# Side-chain swaps in a minibinder against a DUF3052 protein

The target is a DUF3052 family protein from Alphaproteobacteria, or possibly one domain of it. Its site combines exposed strands, neighboring loops and a charged helix.

Target sequence: MLAKLQVKGERRLALIGAPEGAIDVPVERAASVGEAEVVVLFVADRAAFDAGIGPLRAEAREDAVLWIAYPKLTGALAGDLHRDVLRVVVRGFGLDTVAQVAIDRDWSALRVKRVVS

Starting binder, 76 residues: SIIEMIRDLITAIKNGRYYAAKDTIYDLFSELGGVYPFYEEEEEEEEGESPQIRYIKRMLRKLLRRLLKYVKRKLQ

Predicted complex (target, then binder):
């Protein structure tokens, strides 16, 4: 799982809004989002996405690997988000989706990159 | 698990849940060590007036090829 999120070597991980027990594995954690090489923003619904995406973009390092974790449509936590909704809405914040991974039974994640223009 | 995700995919397809099926196929590609090309999604959207079933079938063919590669590696 950590390798799928590109947490390797001495890279540090920051989690935003993570549910209890999410990514419950030994991993070096950054003291802040701004220090992390890999950041995962957990968004349970569209409102959480709208609230969290701006701070994520502003606080994360330019070179950080960014993931947006959302509930699987096939899981018990399913809500108003899915991959195709997120793919569209991140473009309004200058981001493109470039990869998808399964985190666990309840969560999938999309990797996003800043658009080069 | 891969098996659990395959069951979810079958259920989504049987119930006509296009976005759930599509999302699950992307997860399966990740678990099998691959990535479904995001470029082909742009082409699919330009064909967005075409049947969703055709798109899912194309994704399933690519997924099957990936699974066969995985099986070949494990059985060597």
């Amino acid at each position: 799982m950590l390798a799928k999120l590109q947490v390797k070597g001495e890279r540090r991980l920051a989690l935003i809004g993570a549910p209890e027990g999410a990514i419950d594995v030994p991993v070096e954690r950054a003291a802040s989002v701004g220090e992390a090489e890999v950041v995962v923003l957990f968004v349970a619904d569209r409102a959480a996405f709208d609230a969290g995406i701006g701070p994520l973009r502003a606080e994360a390092r330019e070179d950080a690997v960014l993931w947006i974790a959302y509930p699987k449509l096939t899981g018990a936590l399913a809500g108003d988000l899915h991959r195709d909704v997120l793919r569209v809405v991140v473009r309004g914040f200058g981001l493109d989706t470039v990869a998808q991974v399964a985190i666990d039974r309840d969560w999938s994640a999309l990797r996003v990159k800043r658009v080069v223009s | 698990s891969i098996i659990e995700m395959i069951r979810d995919l079958i259920t989504a397809i049987k119930n006509g849940r296009y976005y759930a099926a599509k999302d699950t196929i992307y997860d399966l590609f990740s678990e099998l060590g691959g990535v479904y090309p995001f470029y082909e999604e742009e082409e699919e959207e330009e064909e967005g007036e075409s049947p969703q079933i055709r798109y899912i079938k194309r994704m399933l063919r690519k997924l099957l090829r990936r699974l066969l590669k995985y099986v070949k590696r494990k059985l060597q």

Every structure and outcome here is a computer prediction, with nothing measured at the bench.

The binder has three helices and makes most of its contacts through helix 2 and the long loop after it. Each trial applies its swaps to the working design, meaning the best binder so far.

## Helix 2 and the adjoining loops

Trial 1 is D27G/S30F/E31S. Binder D27 hydrogen-bonds to target Q100 and S108, S30 rests against target V101, and E31 pairs with target K4. Here's my read on the prediction: probably a loss in affinity. The variant has no reliable placement. Lost polar contacts or phenylalanine's bulk could be responsible.

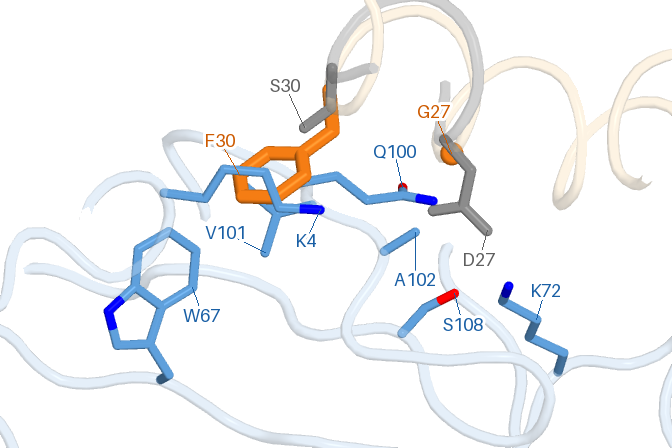
D27G and S30F laid onto the earlier pose, with old side chains gray, new ones orange, and target residues including Q100, V101 and S108 blue. Each close-up shows one of several predicted models, with close polar atoms joined by dashes; the text follows the consensus of the predictions, so the two can differ.

Trial 2 is D23V/D27Q/F38Q. Binder D23 hydrogen-bonds to target Y70, Q100 and the R83 backbone, one turn from binder D27. Loop residue F38 covers target R83, T97, V98, A99 and L110. If you make these swaps, predicted binding goes down. No dependable pose emerges, and I can't separate the three effects.

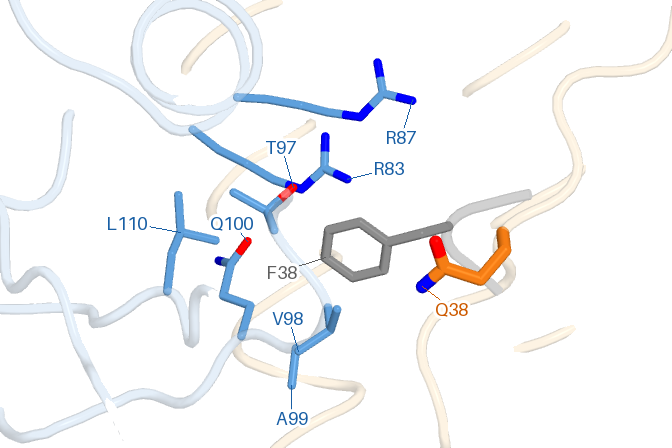
F38Q laid onto the earlier pose, near target R83, V98 and L110.

Trial 3, Y19S/F38T, replaces that same phenylalanine and the tyrosine lying against target H82 and D84. The change seems to do nothing much to predicted binding, so the starting binder stays. With the pose uncertain, the contacts don't explain why losing both rings is tolerated.

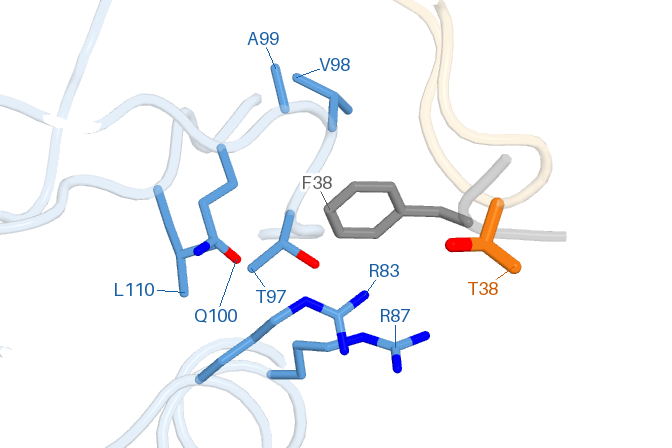
F38T with target R83, V98 and L110.

Trial 4 is D27N/E41D, altering the partner of target Q100 and S108 and a loop glutamate paired with target R83 and R87. My read on the prediction: probably no real difference, and neither swap is kept. N27 preserves both hydrogen bonds, while D41 has no stable contact. Position 27 may need shape and polarity more than charge.

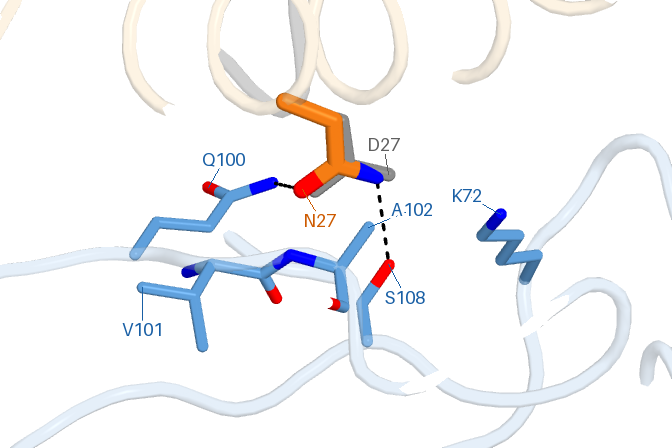
D27N with target Q100, A102 and S108.

Trial 5 is R17Y/D23Q/V35E/P37E. Binder R17 hydrogen-bonds to the target's L73 backbone, D23 sits against target Y70, and loop residues V35 and P37 have no regular partners. Make these swaps and predicted binding goes up, giving a new working design.

Q23 hydrogen-bonds to target S108 and the P71 and L73 backbones, nestling against Y70 and K72. The other new residues make no lasting contact. Glutamine is longer than aspartate and can donate hydrogen bonds, a plausible advantage here, though it isn't tested alone.

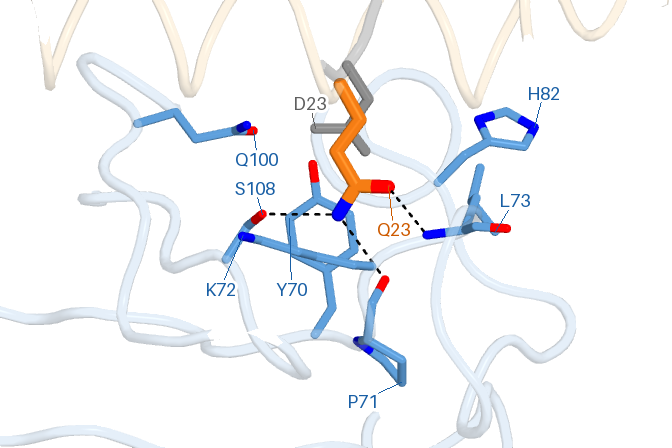
D23Q with target Y70, P71, L73 and S108.

Trial 6 is Y18F/Q23T/K69R. Binder Y18 grazes target D84, Q23 holds the network just described, and K69 on helix 3 has no partner. The change seems to hurt predicted binding badly. The pose is unresolved, but I suspect threonine is too short to replace glutamine.

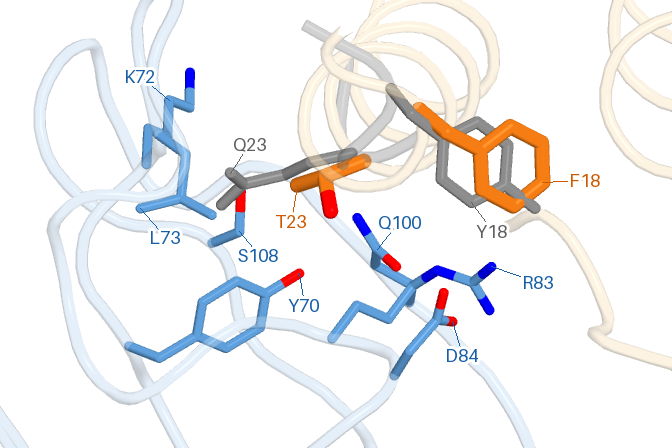
Q23T and Y18F with target Y70, L73 and D84.

Trial 7 is Y19V/E43Q. Binder Y19 leans on target H82 and D84, while loop residue E43 has no steady contact. My read on the prediction: probably a large loss in affinity. No clear pose results. Losing the ring may matter, but Y19S was tolerated in trial 3, so that can't be the whole story.

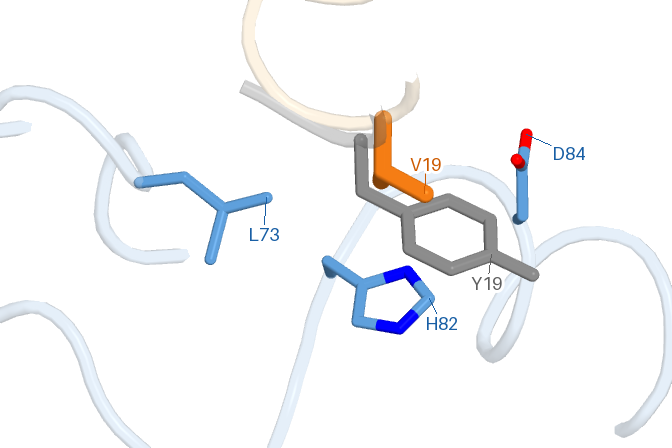
Y19V with target L73, H82 and D84.

## The flanking helices and the helix 2 face

Trial 8 is T11R/E43Q. Neither T11, on helix 1, nor E43 consistently touches the target. If you make this pair, predicted binding drops sharply. There is no trustworthy pose to explain why. E43Q is shared with trial 7, but neither trial isolates it.

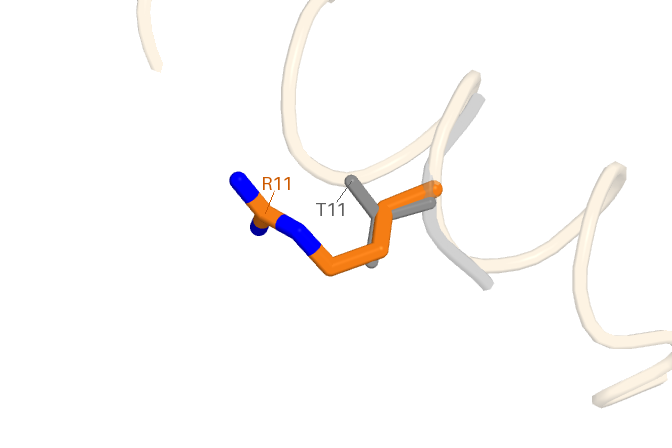
T11R, with no target residue close enough to draw.

Trial 9, Q23D/I56L, replaces the glutamine bonded to target P71, L73 and S108, plus a helix 3 residue without contacts. The change seems to hurt predicted binding. Placement is uncertain, though the result fits aspartate lacking glutamine's reach and donor group.

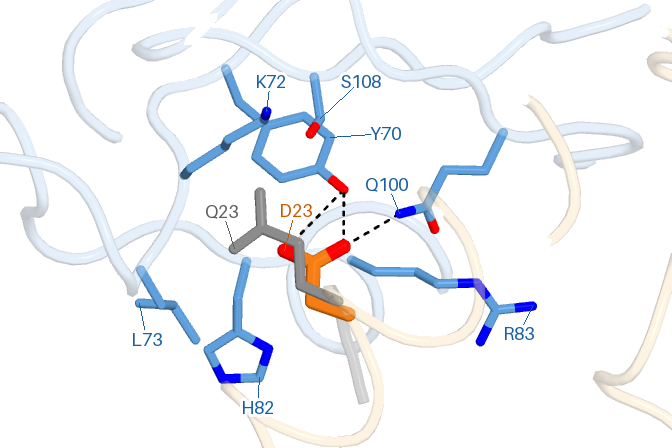
Q23D with target Y70, L73 and S108.

Trial 10 is F29M/E43Q/E45V, covering one helix 2 position and two in the loop, none with a steady target partner. My read on the prediction: probably a gain in affinity. All three join the working design.

The new residues don't engage the target either, but binder E35 now lies against target A99 and forms a salt bridge with R111. The loop may be settling differently. Evidently E43Q isn't harmful in every combination.

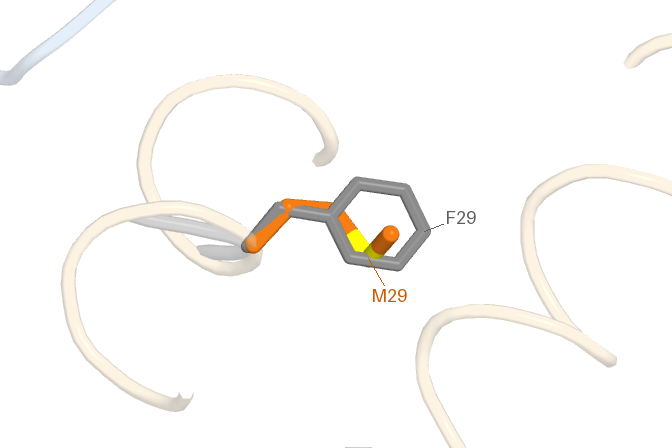
F29M, with no target residue close enough to draw.

Trial 11 is A20I/D27Y/E37W. Binder A20 brushes target L73 and T74, D27 bonds to target Q100, S108 and the A102 backbone, and E37 skims target V98. Make these swaps and modelled binding falls a long way. The binder can't be placed reliably. All three side chains grow, so crowding is a reasonable guess.

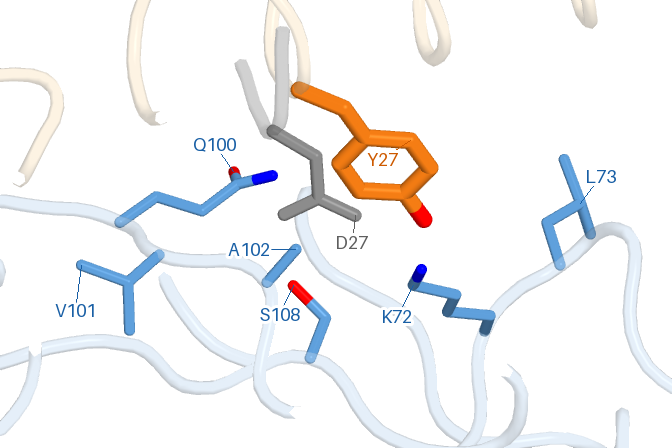
D27Y with target Q100, A102 and S108.

Trial 12, Y55F/L68K, alters two helix 3 residues without stable target contacts. The change seems to help predicted binding, and both swaps carry forward. Neither new residue engages the target, and binder K22 now sits near like-charged target R83, so the contacts don't explain the gain.

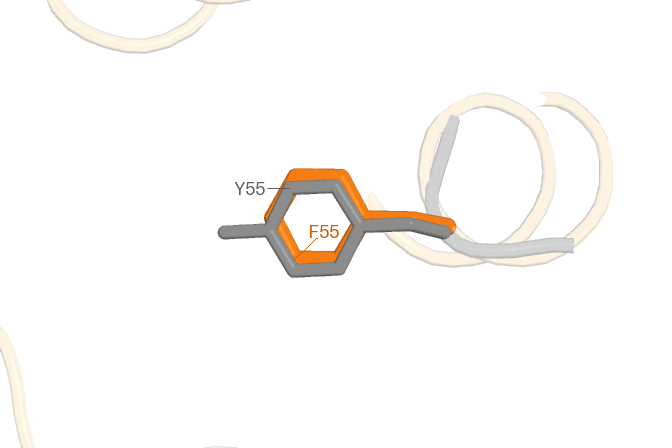
Y55F, with no target residue close enough to draw.

## Along the target's strands

Trial 13 is S30N/Y36E. Binder S30 touches target V101 and hydrogen-bonds to the Q100 backbone, while binder Y36 lightly contacts target V98 through Q100. My read on the prediction: probably a large loss in affinity. Without a firm pose, I can only suggest that position 30 has little spare room or that the tyrosine supports the loop.

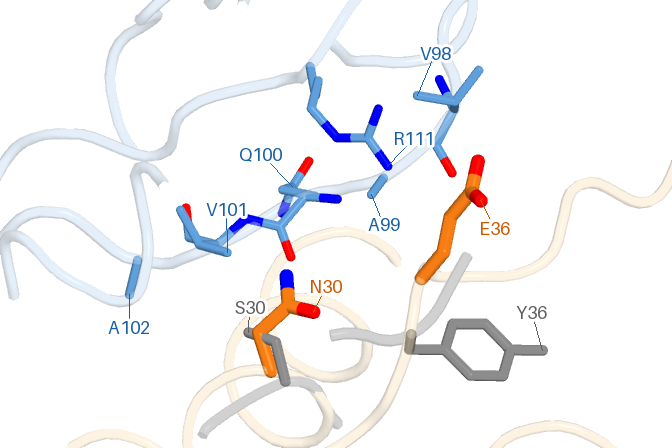
S30N and Y36E laid onto the earlier pose, near target A99, Q100 and V101.

Trial 14, Y36N/E37F, replaces that tyrosine and a glutamate now paired with target R111. If you make these swaps, predicted binding goes down steeply. N36 rests on target A99, F37 makes only glancing contact, and binder E35 also loses its bridge to R111. Losing both salt bridges is a plausible cause, although both variants lacking Y36 fare badly.

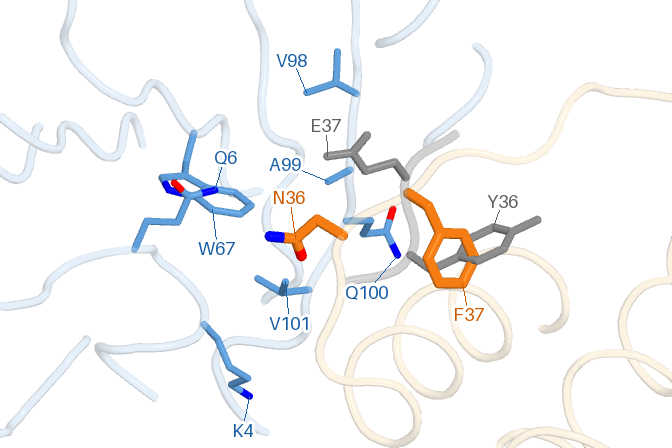
Y36N and E37F with target V98, A99 and Q100.

Trial 15 is Q23D/T24V/E35V. Binder Q23 bonds to the target's P71 and L73 backbones, T24 grazes target T74, and E35 engages target Q6, A99 and R111. The change seems to hurt a great deal in the prediction. No convincing pose remains, perhaps because two polar anchors go at once.

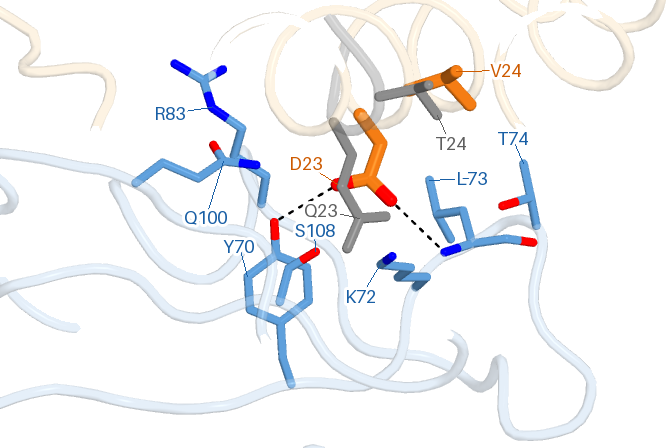
Q23D and T24V with target Y70, L73 and T74.

## The rim of the interface

Trial 16 is Y17R/S50E. Neither loop residue Y17 nor helix 3 residue S50 has a regular target partner. My read on the prediction: probably a gain in affinity, and both swaps are kept.

R17 regains its hydrogen bond to the target's L73 backbone, while E50 has no stable contact. Binder Q43 now bonds to target R83 and R87, though binder E4 loses its bridge to target R105. Both the restored bond and a shift in the long loop could contribute.

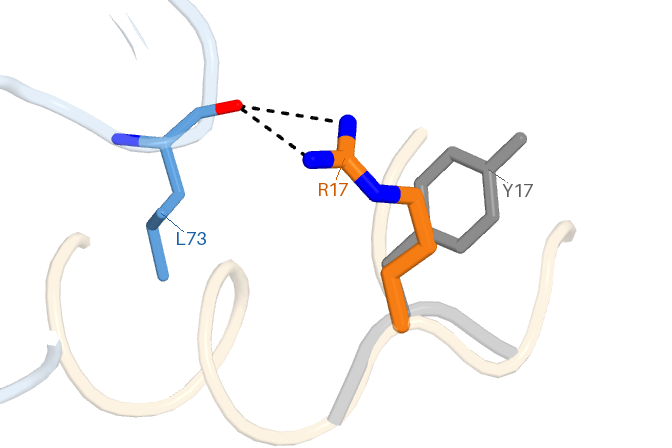
Y17R with target L73.

Trial 17 is T11R/E42D. Binder T11 has no steady partner, and E42 only brushes target R83. Make this pair and predicted binding stays about where it is, so the working design stands. Contacts at both positions are essentially unchanged, and T11R alone looks an unlikely explanation for trial 8.

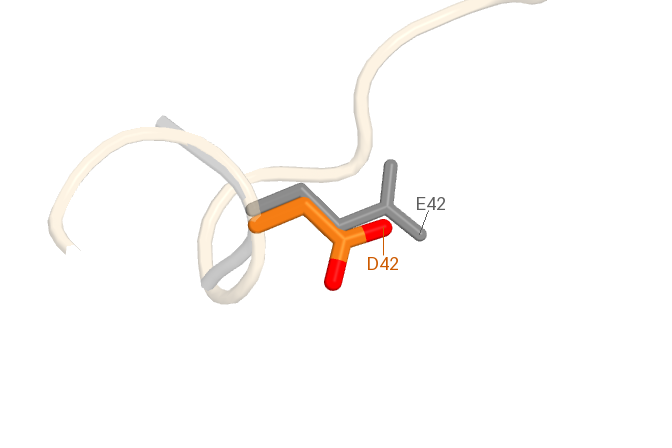
E42D, with no target residue close enough to draw.

## What this target wants

The best design comes from trial 16 and is predicted to bind far better than the start, with a confidently modelled interface. It carries D23Q/F29M/V35E/P37E/E43Q/E45V/S50E/Y55F/L68K.

Final sequence: SIIEMIRDLITAIKNGRYYAAKQTIYDLMSELGGEYEFYEEEQEVEEGEEPQIRFIKRMLRKLLRRLKKYVKRKLQ

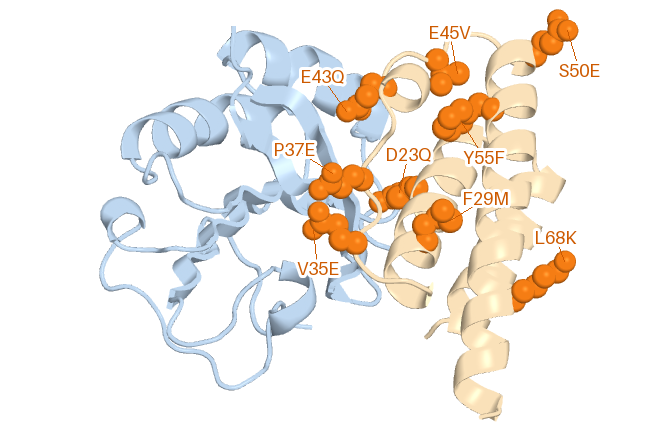
The final complex, with the target pale blue, the binder pale orange, and side chains that differ from the start as orange spheres.

The predictions favor a polar center on helix 2: glutamine at 23 to reach the target's P71 and L73 backbones, and aspartate or asparagine at 27 for target Q100 and S108. Small residues at 20 and 30 flank it. Further out, binder R17 bonds to target L73, while binder K22 and E31 pair with target D84 and K4.

In the long loop, they favor glutamates at 35 and 37 facing target R111, with Y36 retained between them. Binder Q43 and E44 offer polar and acidic partners to target R87. Binder Y19, Y26 and F38 supply aromatic packing, though none is shown to be essential.

The predictions argue against shorter side chains at 23, bulk at 20, 27 or 30, and removing the acids facing target R111. Every trial combines swaps, so each of these preferences is an inference.